User: My target is an SCP2 domain-containing protein from Actinomycetota, possibly just one domain of it. What is the site like?

Reply: It is largely helical, with hydrophobic side chains such as phenylalanine, leucine and methionine alongside a few polar and charged ones.

User: The target is: MANFLTDEWFDAMIERAAGTIASPVITMTLQQTVTTDSTVVWHTIIAGGTVQIVRGEAATADVRLVTNLATAKGINDGTVSAQRAFLDGELQIGGDLNALMAAREALAGLTLFTP

The starting minibinder, our first reference, is: MSKFKKFLKKFIGNDFLAIVFAAQIPGGRKKLKKMADEGPSKENLKKLKEEIKEYFPDEDPDEIIFAFAVYFLDLSEEKAKELLDLN

Folding the sequences together gives this model.
């Protein structure tokens, strides 16, 4: 995988999302924010049996996930436990969490928590 | 494979499921953080398990509290079973 949060990393994630097949009855938009001086935002749209990753803020999001840069890098490279980061308040998640659970299979290869 | 290992595979295979359950319990993050910092007791885990039953009536509360013990409280599977009175 390309270096985390670079243009190349996003290009790879967008391509992987486009190759993912989801259940056609699942509809959910997940917004992910990594707080840094420039703050990085993207969102994942699951709808109509497909998955799409789009850079930037969503107009609306069902679920929002927020981390700081050091935490996001650590989760991405496997040196930080996502569960521990959540307990410490360094990973925050909110919104329609039942919709997120329903979408979990479509997100399995695309999650921020992939070691 | 024991019931608990199969349940843990479910959580490991979906990186955020334990977090999603914990986030849906009012004050769940703070309660788990306090238990992690101070050490869990049978009594405070029993109270948390009753909340799990309330918020997730269609889920197996033993599976969820076990996942909390292993993933948030860093207990071994054996210590978690002992503290939770599970087989």

Reply: All structures and outcomes here are model predictions, not experimental results. Mutations are always in the binder, and the residues they contact are the target's.

User: Binder helix 2 has L17 against target M101 and R104, and A23 against F86. Rate L17F/A23F as positive, negative or null for affinity.

Reply: Strongly negative, by prediction. F23 adds L97, but F17 loses R104, and binder D15 loses its hydrogen bond to Q83. Two new rings may keep the helix from seating.

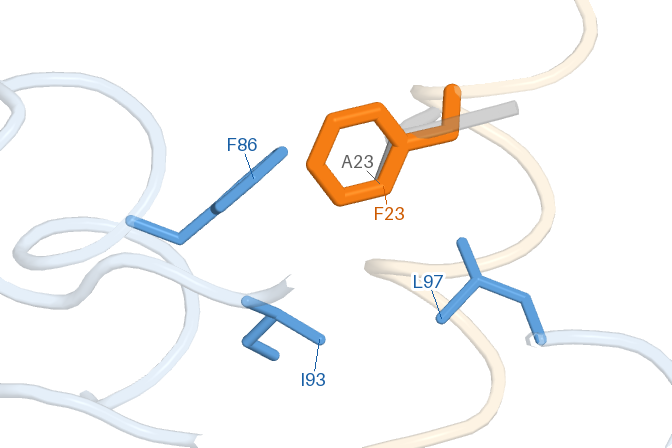
A23F beside target F86, I93 and L97, with the old side chain gray, the new one orange and the target's residues blue. Here and below, any dashes link polar atoms that lie close in one sampled model; the description keeps to bonds found in a majority of the models.

User: A22 also touches F86, and F72 in binder helix 5 covers Q83, F86 and L87. Would dropping L17Q/A22L/F72I mean missing a better binder?

Reply: No, predicted binding declines sharply. Q17 keeps only R104, I72 only Q83, and L22 has no lasting partner. Lost hydrophobic contact is a plausible cause.

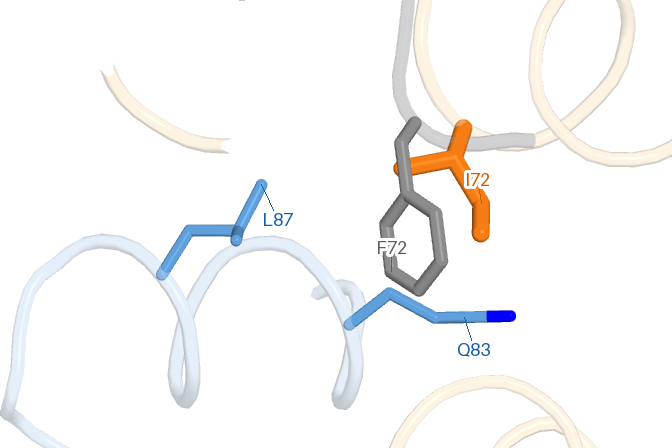
F72I near target Q83 and L87, with the old binder laid onto the new pose.

User: I need at least the reference's affinity. Does A23H/F72L, changing two of F86's partners, clear that bar?

Reply: No, it is predicted to fall short. The binder shifts, and H23 adds L97 while L72 retains only Q83. Smaller aliphatic side chains apparently cannot span what the ring did.

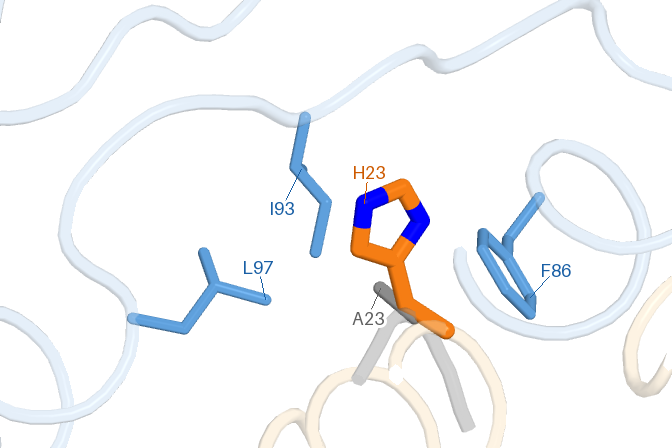
A23H with target F86, I93 and L97.

User: D15 hydrogen-bonds to Q83 through backbone, V20 touches L100 and M101, and D37 in binder helix 3 pairs with R84. Rate D15A/V20A/D37Q.

Reply: Null, most likely, in the model. A15 rests on Q83, A20 keeps M101, and the salt bridges from binder positions 33 and 37 vanish, suggesting they are dispensable.

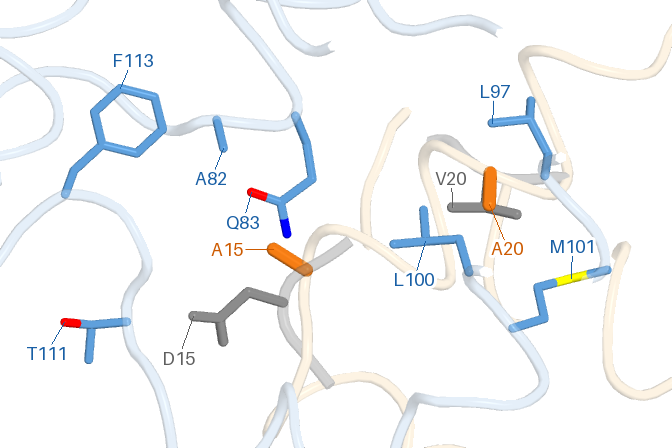
D15A and V20A among target residues including Q83, L100 and M101.

User: F16 lies against L100 and L107, while A36 grazes R84 and L87. Would I lose anything by dropping F16Y/A36V?

Reply: No, expected binding is far weaker, and the mutant cannot be placed reliably. A hydroxyl among leucines could be costly, as could β-branched valine in a helix.

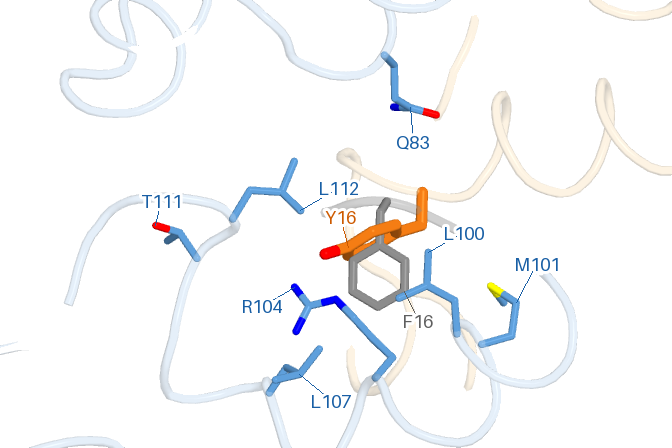
F16Y with target residues including L100 and L107.

User: A22 and A23 meet F86, and binder L32 skims L87. Does A22L/A23Y/L32F reach the bar?

Reply: No, it is predicted to miss by far. L22 keeps F86, F32 meets L87, and Y23 adds L97 and I93, hydrogen-bonding to the latter's backbone. Yet binder L17 loses M101 and I19 loses A82, so the bulk may displace helix 2.

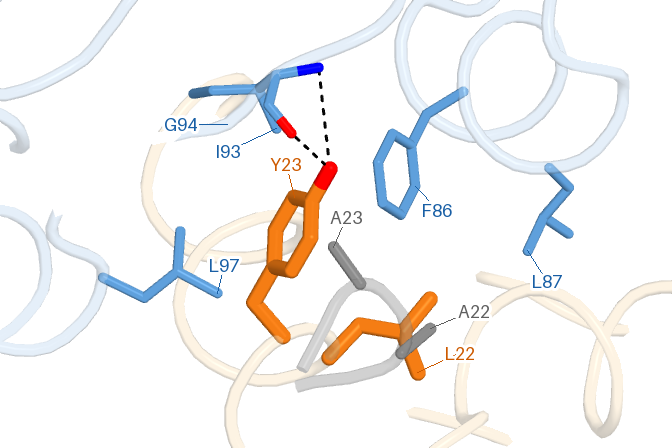
A23Y and A22L near target F86, I93 and L97.

User: Neither G13, in binder helix 1, nor A18 has a consistent partner. How does G13K/A18S rate?

Reply: Positive, the model says, and it becomes the reference. S18 hydrogen-bonds to Q83, while K13 only brushes T111. The small hydroxyl plausibly suits Q83's amide, though replacing glycine could also steady the helix.

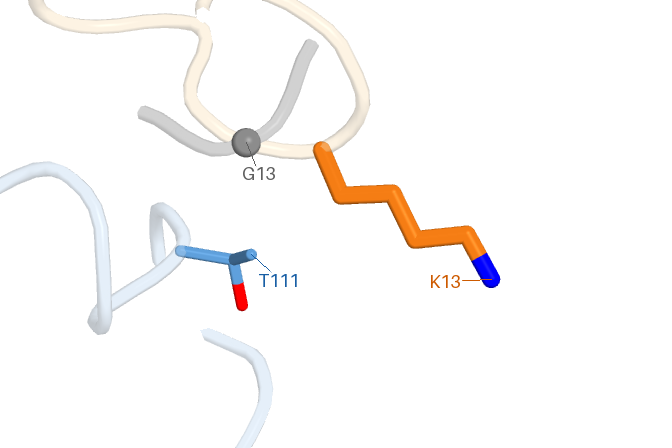
G13K near target T111, with the old binder laid onto the new pose.

User: K13 brushes T111, I19 contacts A82, Q83 and F86, and A22 meets F86. Should K13H/I19F/A22T stay on the panel?

Reply: No, predicted binding falls steeply, with no dependable arrangement. Larger residues at 19 and 22 may crowd F86.

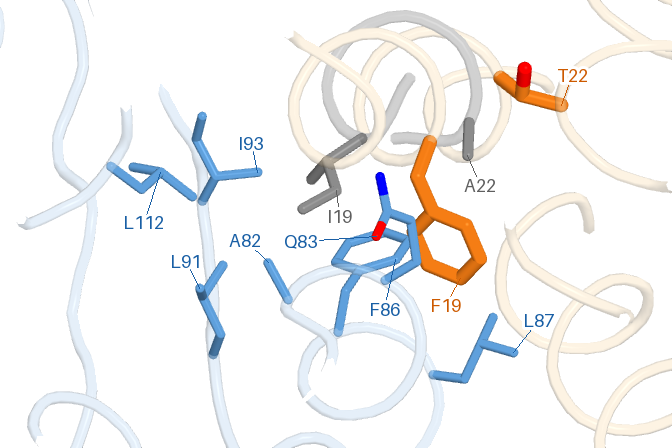
I19F and A22T near target A82, Q83 and F86, with the mutant laid onto the reference pose.

User: I19 has those same partners, and binder loop residue E59 pairs with R104. Is I19R/E59K at least as good as the reference?

Reply: No, it is predicted to be much worse, again without a trustworthy pose. Arginine would put charge in a hydrophobic spot, and lysine could repel R104.

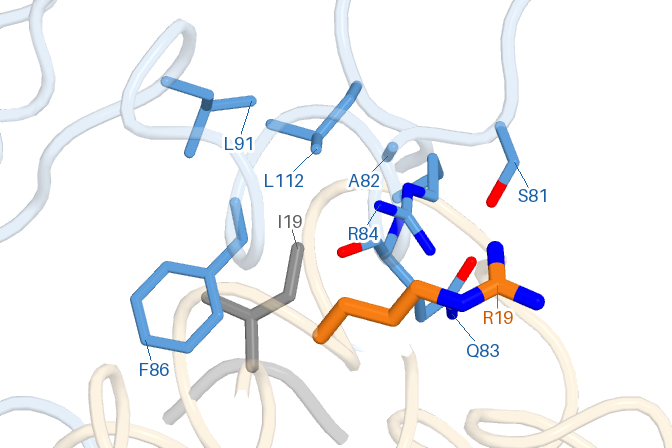
I19R near target A82, Q83 and F86, with the mutant laid onto the reference pose.

User: Q24 touches L97, and Y71 touches Q83. Positive, negative or null for Q24M/Y71L?

Reply: Positive, by prediction, so both mutations carry forward. M24 reaches M101 as well as L97, and L71 keeps Q83. Flexible, nonpolar methionine probably suits that patch, although its effect isn't isolated.

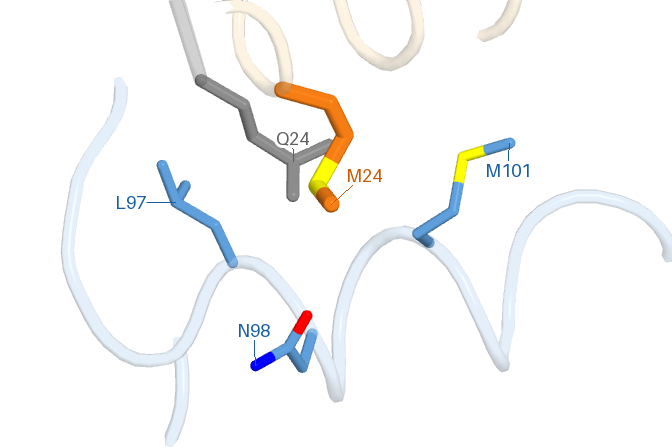
Q24M with target L97, N98 and M101.

User: Now D15 touches A82 and L112, I19 touches A82 and F86, and A23 grazes F86, I93 and L97. Would skipping D15E/I19V/A23L cost me a better binder?

Reply: No, it is expected to bind about the same. L23 engages all three neighbors, but E15 keeps only A82 and V19 only F86. Gains and losses may cancel.

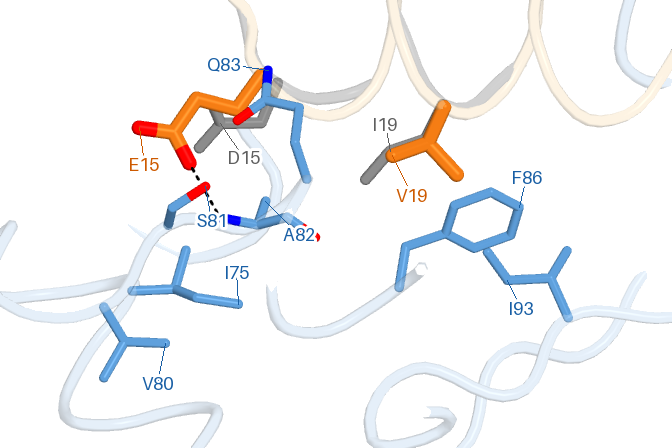
D15E and I19V near target A82, Q83 and F86.

User: With A23 still grazing that trio and E59 paired with R104, does A23H/E59M clear the bar?

Reply: Yes, it is predicted to match the reference. H23 contacts all three and hydrogen-bonds to I93's backbone, while M59 loses the salt bridge. Histidine's tolerance here hints that F72L hurt earlier, though the background differs.

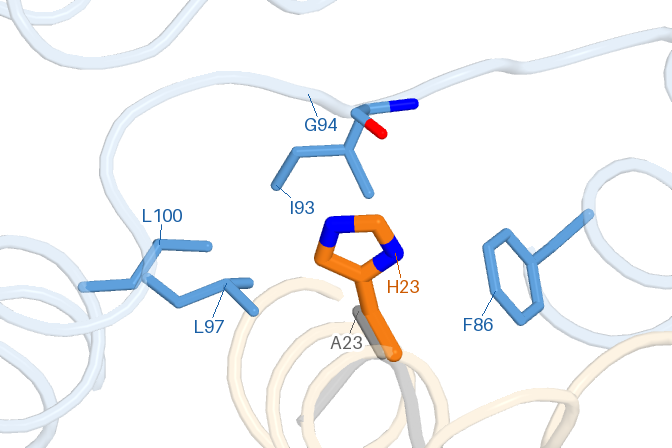
A23H with target residues including F86, I93 and L97.

User: R29 lies along F86 and L87, hydrogen-bonding to L87's backbone. F56 touches M101, and D74 has no regular partner. Rate R29K/F56L/D74N.

Reply: Null, as modelled. K29 keeps both neighbors without the hydrogen bond, L56 keeps M101, and N74 stays unengaged. Nonpolar contact may matter more than that bond.

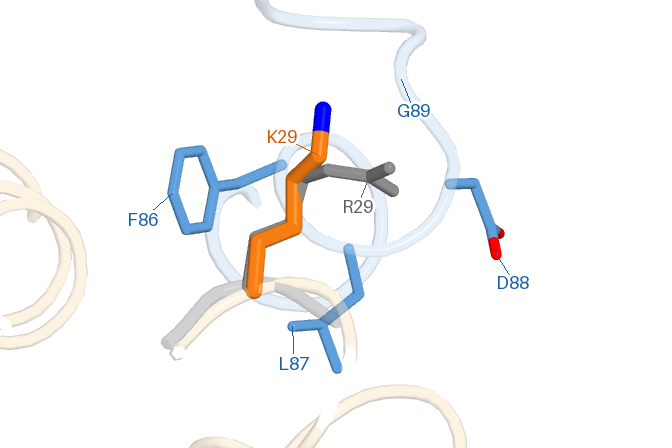
R29K with target F86, L87, D88 and G89.

User: A22 lightly touches F86. K33 contacts L87 and pairs with D88, close to R84's like charge. Is A22W/K33L worth keeping?

Reply: No, predicted binding drops heavily and the placement is uncertain. Tryptophan probably cannot fit beside F86, since K33's salt bridge was lost earlier without evident harm.

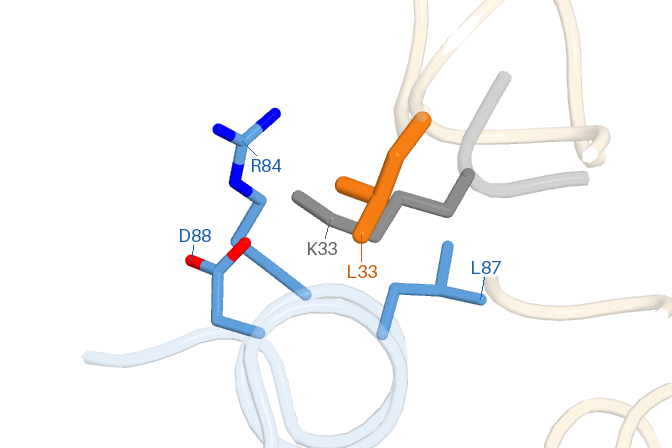
K33L with target R84, L87 and D88.

User: L17 touches R104, V20 touches L100 and M101, and A36 skims R84 and L87. Does L17E/V20A/A36L meet the bar?

Reply: Yes, it is predicted to surpass the reference and replaces it. E17 forms a salt bridge with R104 and touches M101, A20 keeps M101, and L36 leans on R84. Charge pairing may help, but the three mutations share the credit.

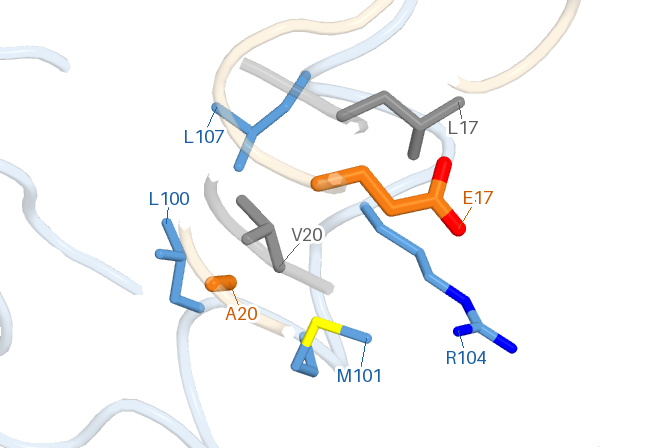
V20A and L17E with target L100, M101, R104 and L107.

User: D15 touches A82 and L112 and hydrogen-bonds to Q83. F16 nestles among target L30, L107, L110, T111 and L112. Your rating for D15P/F16L?

Reply: A predicted null. P15 keeps A82 and L112, and L16 meets target L65 and L112. Proline is often tolerated at a helix's start, and leucine preserves the hydrophobic character.

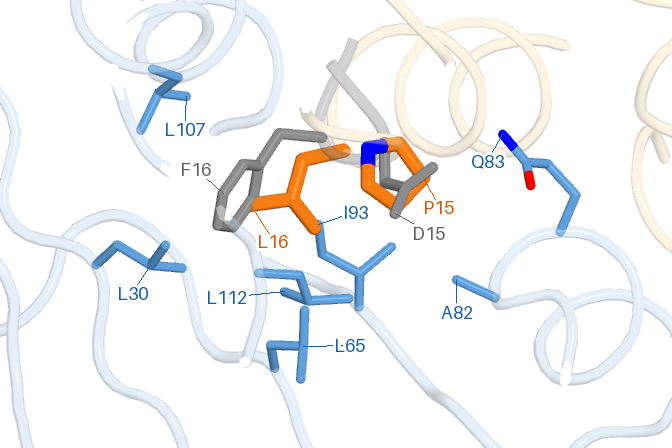
F16L and D15P near target residues including L30, L65, A82 and L112.

User: E17 pairs with R104 and touches M101, while M24 spans L97, N98 and M101. Would dropping E17V/M24K mean missing a better binder?

Reply: No, computed binding is about the same. V17 rests against R104, and K24 keeps M101 and hydrogen-bonds to N98. That bond may offset the losses, and E17's salt bridge appears replaceable.

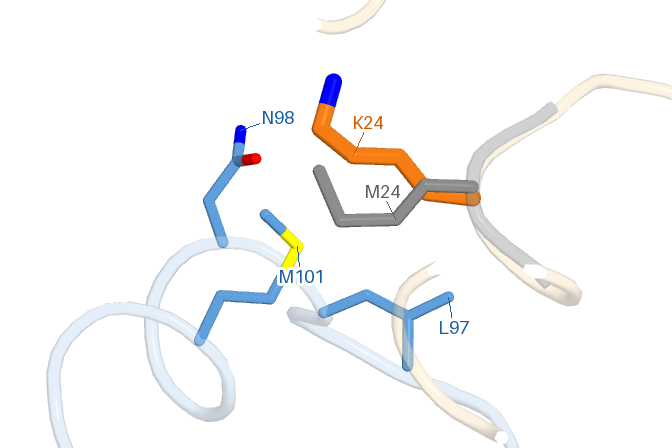
M24K with target L97, N98 and M101.

User: Which design is best overall?

Reply: The one carrying G13K/L17E/A18S/V20A/Q24M/A36L/Y71L, predicted to bind far better than the start, with a confidently modelled interface.

Its sequence is: MSKFKKFLKKFIKNDFESIAFAAMIPGGRKKLKKMLDEGPSKENLKKLKEEIKEYFPDEDPDEIIFAFAVLFLDLSEEKAKELLDLN

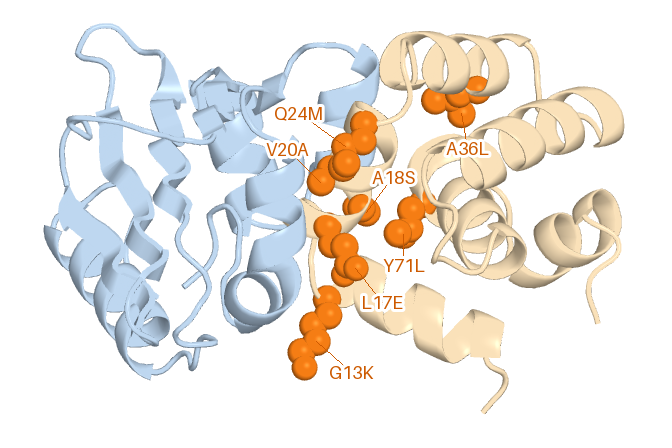
The whole final complex, with the target pale blue, the binder pale orange and side chains that differ from the start as orange spheres.

User: So what does this target want from a binder?

Reply: The predictions favor a closely seated helix 2. On the binder, that means phenylalanine or leucine at 16 facing the target's leucines, isoleucine or valine at 19 against F86, and alanine at 22. Position 20 can be small, and 23 can take leucine or histidine without clear gain. Serine at 18 for Q83, methionine at 24 for L97 and M101, and glutamate at 17 for R104 all accompany predicted improvements, though the last two seem replaceable.

Around that helix, the predictions favor keeping binder F72 over Q83 and L87, a long basic side chain at 29 along F86 and L87, and leucine at 36 beside R84. Individual salt bridges seem to count for less than fit.

They disfavor enlarging binder position 22, phenylalanine or arginine at 19, tyrosine at 16, phenylalanine or tyrosine at 23, and shrinking F72. Each of those comes with other mutations, so the individual blame remains an inference.